Side-chain swaps in a nanobody against a HicB-like antitoxin

The target was a bacterial HicB-like antitoxin domain-containing protein.

Target sequence: MGRRSLTVKKIRKTRRFTVVLERDEDGSYVASIPALAGCHTQGRSVDQAMRRIREAAELWLEVHRERRGGSLPTFDLVGVQQLDLPA

Starting nanobody, numbered sequentially rather than by an antibody scheme: QVQLQESGGGLVQPGGSLRLSCAASGSISDFQQLGWYRQPPGKQREWVATIIQNGRTFYADSVKGRFAISRDNAKNTVYLQMNDLKPEDTAVYYCNAMSRRSNSWGQGTQVTVSS

Co-folded model of the target and the binder:
Amino acid sequence: MGRRSLTVKKIRKTRRFTVVLERDEDGSYVASIPALAGCHTQGRSVDQAMRRIREAAELWLEVHRERRGGSLPTFDLVGVQQLDLPA
Amino acid sequence: QVQLQESGGGLVQPGGSLRLSCAASGSISDFQQLGWYRQPPGKQREWVATIIQNGRTFYADSVKGRFAISRDNAKNTVYLQMNDLKPEDTAVYYCNAMSRRSNSWGQGTQVTVSS
Repeated sequence: MGRRSLTVKKIRKTRRFTVVLERDEDGSYVASIPALAGCHTQGRSVDQAMRRIREAAELWLEVHRERRGGSLPTFDLVGVQQLDLPA
Repeated sequence: QVQLQESGGGLVQPGGSLRLSCAASGSISDFQQLGWYRQPPGKQREWVATIIQNGRTFYADSVKGRFAISRDNAKNTVYLQMNDLKPEDTAVYYCNAMSRRSNSWGQGTQVTVSS
């Protein structure tokens, strides 16, 4: 059975990164990308923090291109849990 | 684009301390993050520490508890206090400043920890 492909938009390589978003004690939002060491930012709102972490990640990838050796670790997000412990 | 210049590197014995400085040619208060990276001999440059605009700090696991990043906005300077130095901390240390419109690197300062 042959695949029917008449006109296909060029597929670009897209990488998925997990963003961890936390609210700091001062009410600001801190965003991090664990797979991109050193990729952290903050914003006054969730929307601002998400825009800024995208910008930081894009710059991170441009600056560290040679350092990746052609690949980044790939993980599929399974879940995020919070653990309550006595202090 | 802000120019960055590191200083304070040198030769130190294991267990010793150094304080690195990174002088910026302009204001550092508006950068989304300021950081330190290092390149050990024969290895790729790796992240060490970051300070973001609200002052929160982040560290690589290998240096957590021994290194402290800070800044002085009035002097446009970023610092890395390095305590309990180990031979594996031997590297060229680079300062980095990132914003939406620019990404600046210093030229590096050598830290050598000899046993």

Every structure and binding outcome here came from computation, and nothing was measured.

The binder bearing tryptophan in place of Phe58, in CDR2, was predicted to engage the target about as tightly as its parent, the starting design. Both rings rested against the target's Val30 and His40. Tryptophan added a hydrogen bond to His40 without evident benefit, so the parent stayed.

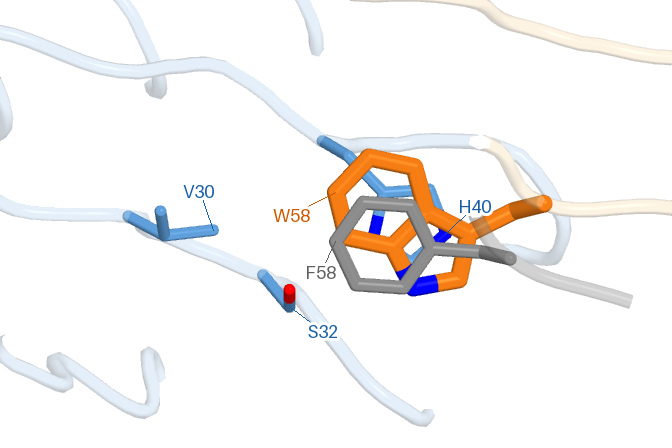
Tryptophan in place of Phe58 beside target Val30, Ser32 and His40, with the old side chain gray, the new one orange and target residues blue. Throughout, dashed lines are the polar contacts of just the one model drawn; the text counts only contacts that most of the models share.

Aspartate in place of Phe58, with methionine in place of Arg100 in CDR3, greatly hindered predicted binding. No reliable complex emerged, and both swaps were dropped. Arg100 had only grazed the target's Glu55 and Leu59. Trading the ring at 58 for a small charged group may have been costly, but the swaps were not separated.

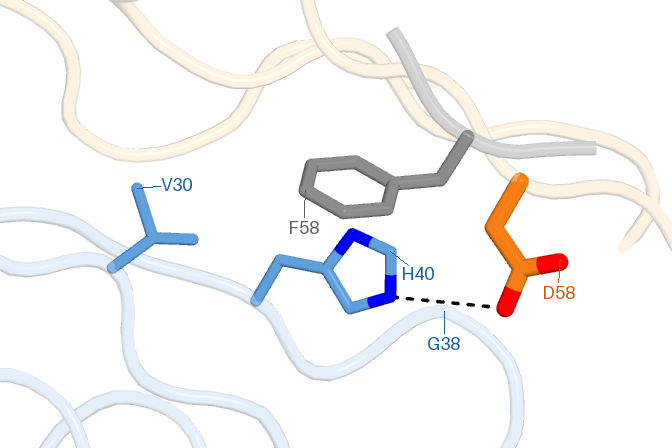
Aspartate in place of Phe58, with target Val30, Gly38 and His40.

Lysine in place of Gln32, in CDR1, badly hurt modelled binding and was discarded. The glutamine had hydrogen-bonded to the target's Glu55, whereas the variant could not be placed with confidence. Lysine might seem a natural partner for glutamate, but the target's nearby Arg52 may have repelled it.

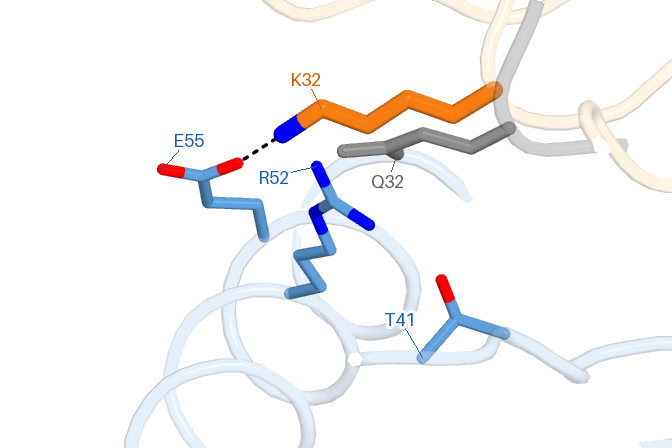
Lysine in place of Gln32, with target Thr41, Arg52 and Glu55.

With tyrosine in place of Phe58, the variant was predicted to be about as effective a binder as the parent, which was retained. Tyrosine kept contact with the target's His40 but not Val30. Elsewhere, binder Gln53 gained a hydrogen bond to target Gln42, and binder Arg56 met target Asp24. Position 58 seemed to accept any of the three aromatics tried.

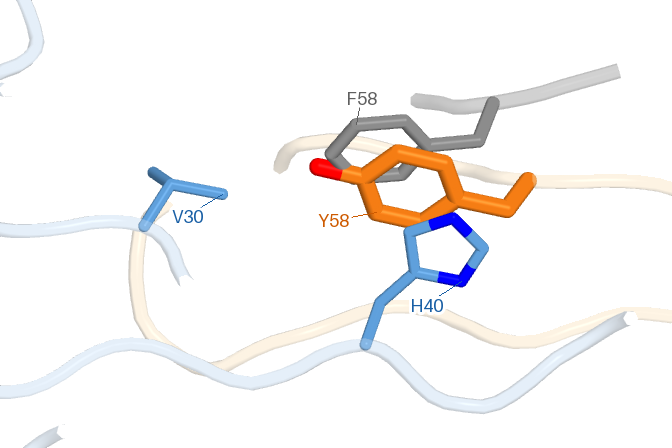
Tyrosine in place of Phe58, with target Val30 and His40.

With glycine in place of Arg100 and glutamine in place of Asn103, both in CDR3, predicted engagement intensified greatly, and this variant became the parent. Position 100 still only brushed the target, while the longer amide at 103 lay against target Leu59 instead of Val63. Binder Arg101 gained contact with target Glu55 and a salt bridge to Glu58. Binder Gln33 settled against target His40, although framework Trp105 left target Val63. Glycine's flexibility or glutamine's reach may have reseated the loop along the target's helix.

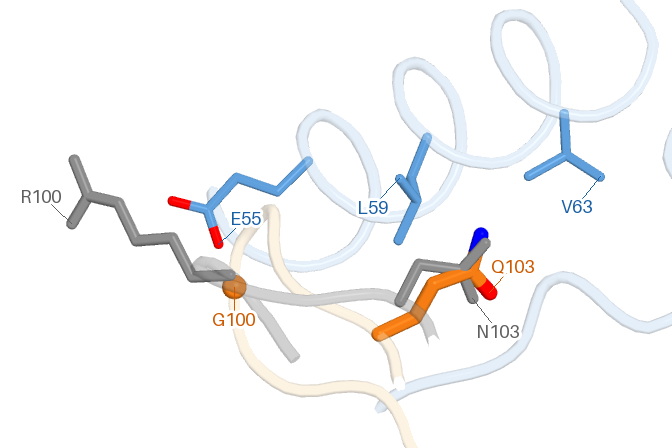
Glycine in place of Arg100 and glutamine in place of Asn103, with target Glu55, Leu59 and Val63.

The mutant with valine in place of Arg56 in CDR2 and glycine in place of Ser102 in CDR3 was expected to bind far less avidly than the parent. It gave no trustworthy complex and was set aside. Arg56 had formed a salt bridge with the target's Asp24, while Ser102 had hardly reached Leu59. Losing the charge pair was a plausible cause, though a second glycine could also have loosened CDR3.

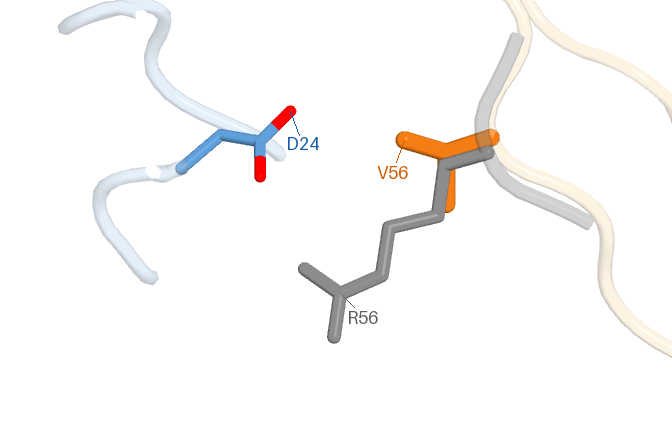
Valine in place of Arg56, with target Asp24.

The binder bearing aspartate in place of Asn54, in CDR2, was predicted to hold the target far less tightly, and the parent stayed. Asparagine had hydrogen-bonded to the target's Asp24, Ser28 and Gln42, but the variant had no dependable binding geometry. Aspartate has nearly the same shape, yet its side chain cannot donate hydrogen bonds, and its charge would probably clash with target Asp24 and Asp26.

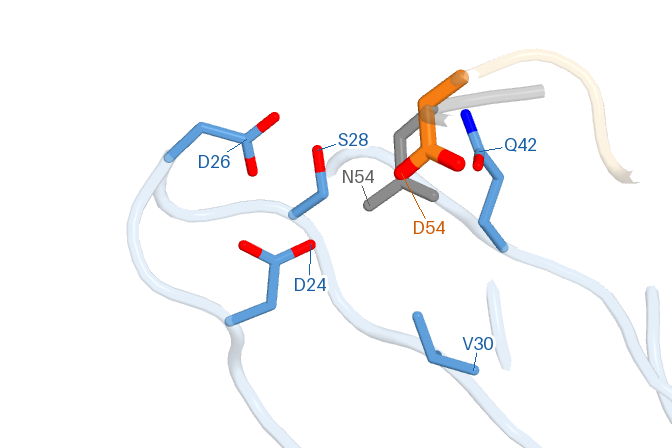
Aspartate in place of Asn54, with target Asp24, Asp26, Ser28, Val30 and Gln42.

Isoleucine in place of Phe58, with proline in place of Gly100, severely hindered computed binding. The model found no convincing complex, and neither swap was kept. Isoleucine lacked the flat face that had met the target's His40, and proline would restrict a backbone that glycine had left free. Either could have been responsible.

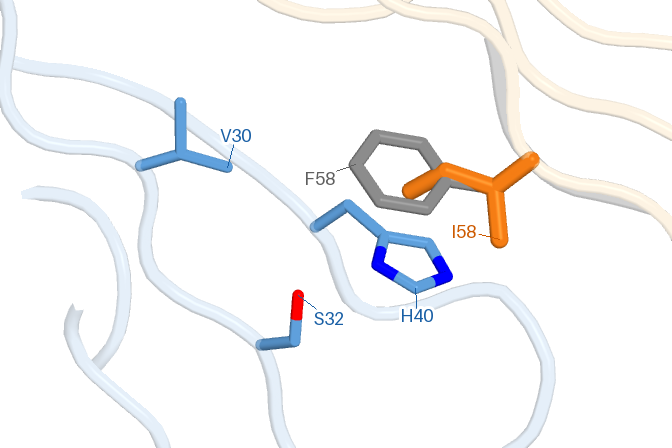
Isoleucine in place of Phe58, laid onto the parent's pose, with target Val30, Ser32 and His40.

Isoleucine in place of Thr50 in CDR2, with serine in place of Arg101 in CDR3, hurt predicted binding and was not kept. Isoleucine pressed on the target's His40, which threonine had only skimmed, while binder Gln33 lost its packing there. Serine gave up arginine's contact with target Glu55 and its salt bridge to Glu58. Crowding at His40 or reduced coverage of the helix could have explained the decline.

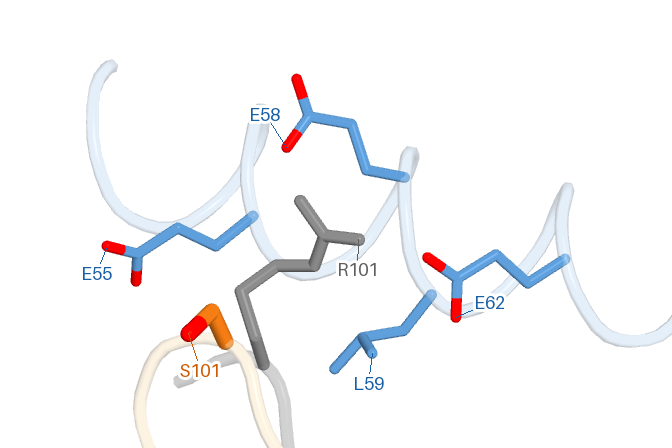
Serine in place of Arg101, with target Glu55, Glu58, Leu59 and Glu62.

With leucine in place of both Gln32 and Arg101, the variant was modelled as a roughly equal binder, so the parent stood. Leu32 lay against the target's Arg52, as glutamine had. Leu101 lost the salt bridge but leaned on target Glu55 and Glu58, and binder Trp105 regained target Val63. Both swaps may have been neutral, or their effects may have cancelled.

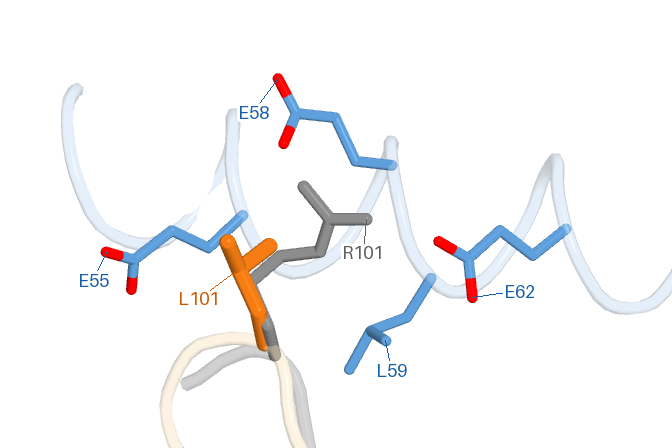
Leucine in place of Arg101, with target Glu55, Glu58, Leu59 and Glu62.

With arginine in place of Gln53 in CDR2 and glutamine in place of Met98 in CDR3, predicted engagement strengthened, making this the new parent. The new residues kept their predecessors' partners, target Gln42 and Leu59 respectively, although Arg53 came close to the like charge of target Arg52. Binder Ile52 gained target Gln42 and binder Arg56 gained target Val30, while binder Asn54 lost some contact with Gln42. These mixed changes did not clearly explain the improvement.

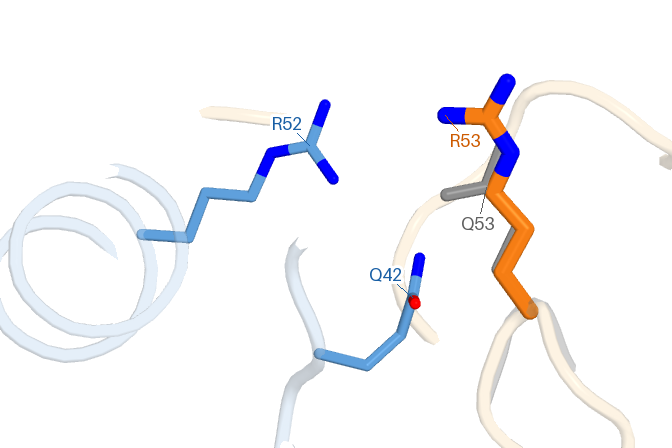
Arginine in place of Gln53, with target Gln42 and Arg52.

The mutant with threonine in place of Arg101 was expected to bind much as the parent did, and was not adopted. Threonine still touched the target's Glu55 but no longer reached Glu58. Binder Asn54 regained packing on target Gln42, as did binder Trp105 on target Val63. The salt bridge at 101 therefore appeared dispensable.

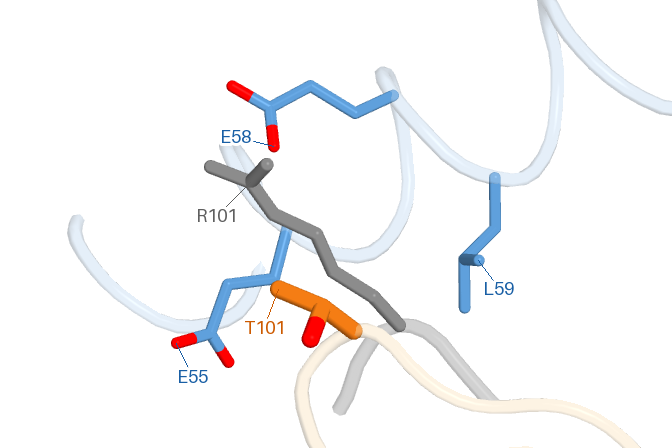
Threonine in place of Arg101, with target Glu55, Glu58 and Leu59.

The binder bearing threonine in place of Ile52 in CDR2 and arginine in place of Gly100 was predicted to engage far less tightly. Its placement was uncertain, and the parent stayed. Ile52 had covered the target's Val30, His40, Thr41 and Gln42, a strand surface probably less suited to a smaller, polar residue. Restoring arginine at 100 may also have disturbed CDR3.

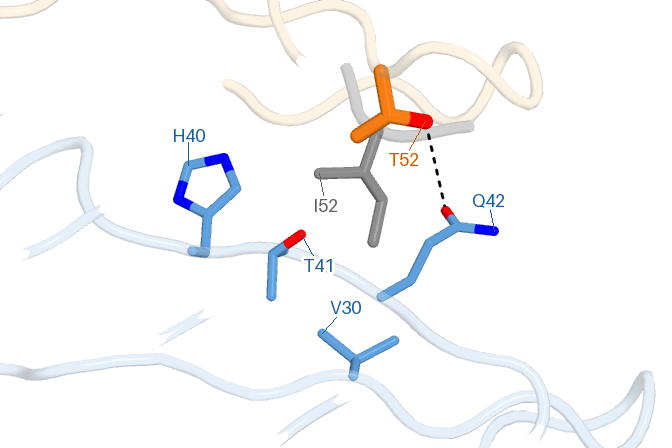
Threonine in place of Ile52, with target Val30, His40, Thr41 and Gln42.

Leucine in place of Ile52, with glutamate in place of Phe58, hindered modelled binding and was dropped. Leucine kept all of isoleucine's partners, and the glutamate still touched the target's His40. Binder Asn54 took over from Arg53 in packing against target Gln42. So little changed that the contacts offered no clear cause, though glutamate may have been a poor substitute for a ring.

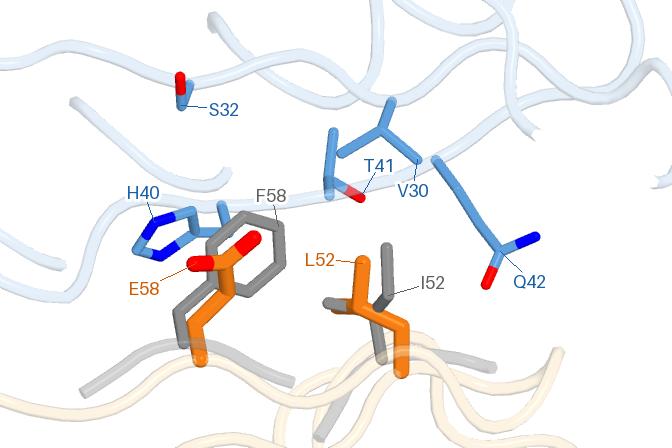
Leucine in place of Ile52 and glutamate in place of Phe58, with target Val30, Ser32, His40, Thr41 and Gln42.

Aspartate in place of Gln32, with threonine in place of Gly100, sharply hurt predicted binding and was discarded. Aspartate turned simple contact with the target's Arg52 into a salt bridge, and threonine reached target Glu55. However, binder Arg101 lost its Glu55 contact and its bridge to target Glu58, and binder Arg56 left target Val30. Threonine may have distorted the loop, or aspartate may have been repelled by Glu55.

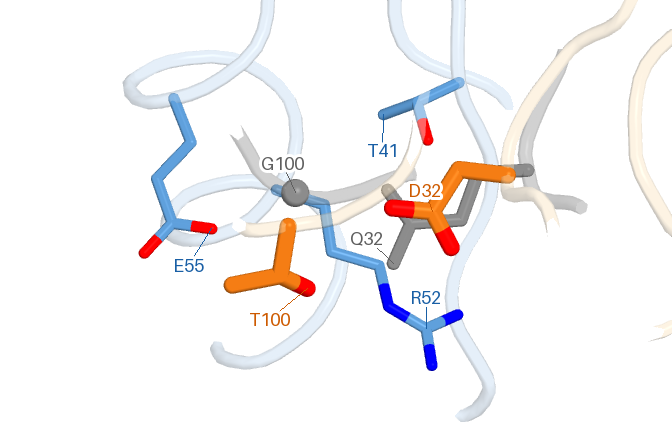
Aspartate in place of Gln32 and threonine in place of Gly100, with target Thr41, Arg52 and Glu55.

With phenylalanine in place of Ile52, the variant was a weaker predicted binder, and the parent remained. The ring kept the target's His40, Thr41 and Gln42 but missed Val30. Binder Thr50 and framework Arg45 gained hydrogen bonds to target His40 and His64 respectively. Meanwhile, binder Gln33 lost its bond to the His40 backbone, and binder Arg53 left Gln42. The bulkier ring seemed to shift the whole fit.

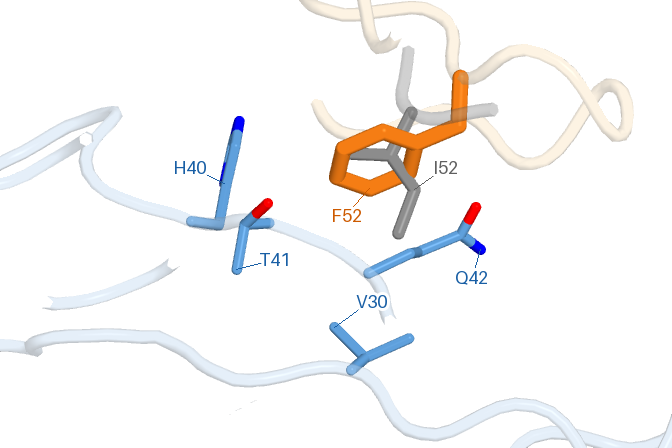
Phenylalanine in place of Ile52, with target Val30, His40, Thr41 and Gln42.

With leucine in place of Arg101 as the only swap, predicted engagement intensified, and the change was kept. Leucine gave up the salt bridge but still lay against the target's Glu55 and Glu58, presumably along their nonpolar stems. Binder Gln103 gained a hydrogen bond to target Glu62 and binder Trp105 returned to target Val63, although binder Gln33 lost its bond to the target's His40 backbone. Leucine may have covered the helix better than threonine did. Its earlier neutral result had come in a different parent and alongside Leu32.

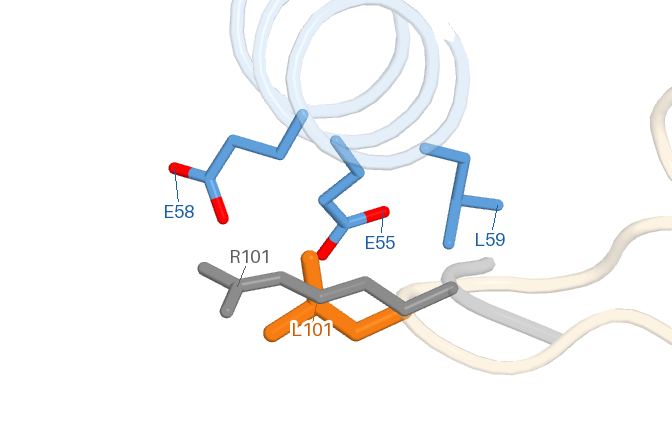
Leucine in place of Arg101, with target Glu55, Glu58 and Leu59.

This variant was the best overall, with a confidently modelled interface and far stronger predicted binding than the starting design. It carried Arg53, Gln98, Gly100, Leu101 and Gln103.

Final sequence: QVQLQESGGGLVQPGGSLRLSCAASGSISDFQQLGWYRQPPGKQREWVATIIRNGRTFYADSVKGRFAISRDNAKNTVYLQMNDLKPEDTAVYYCNAQSGLSQSWGQGTQVTVSS

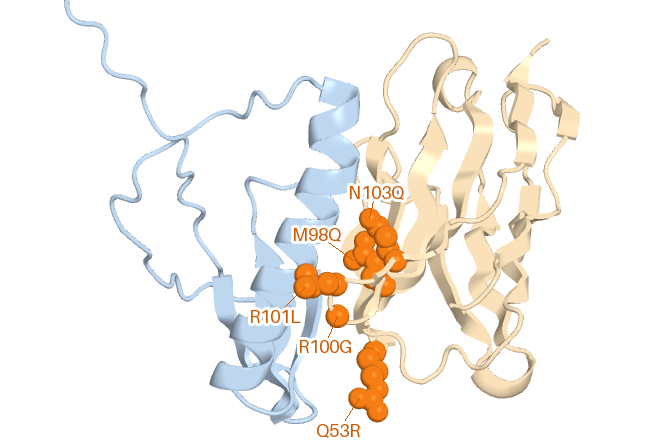
The whole final complex, with the target pale blue, the binder pale orange and side chains that differ from the start as orange spheres.

On the target's strands and adjoining loops, the predictions favored a compact, branched hydrophobe at binder position 52 to cover Val30 and His40 through Gln42, and an aromatic at 58 against His40. Binder Gln33 and Trp47 also met His40. The acidic edge suited a neutral hydrogen-bond donor at 54, facing target Asp24 and Ser28, and probably arginine at 56, which finally paired with target Glu22.

Along the target's helix, they favored leucine at binder position 101 over Glu55 and Glu58, supported by Trp105 on Val63. Gln98 and Gln103 against target Leu59 also suited the final design, as did Gly100 and Arg53, though each had arrived with another swap. Position 32, near both target Arg52 and Glu55, appeared safest uncharged.

The predictions argued against lysine at 32, aspartate at 54 and phenylalanine at 52. Replacing Gly100 or removing the aromatic at 58 also looked risky, although only paired swaps tested this. An added salt bridge or hydrogen bond was not in itself a sign of better predicted binding.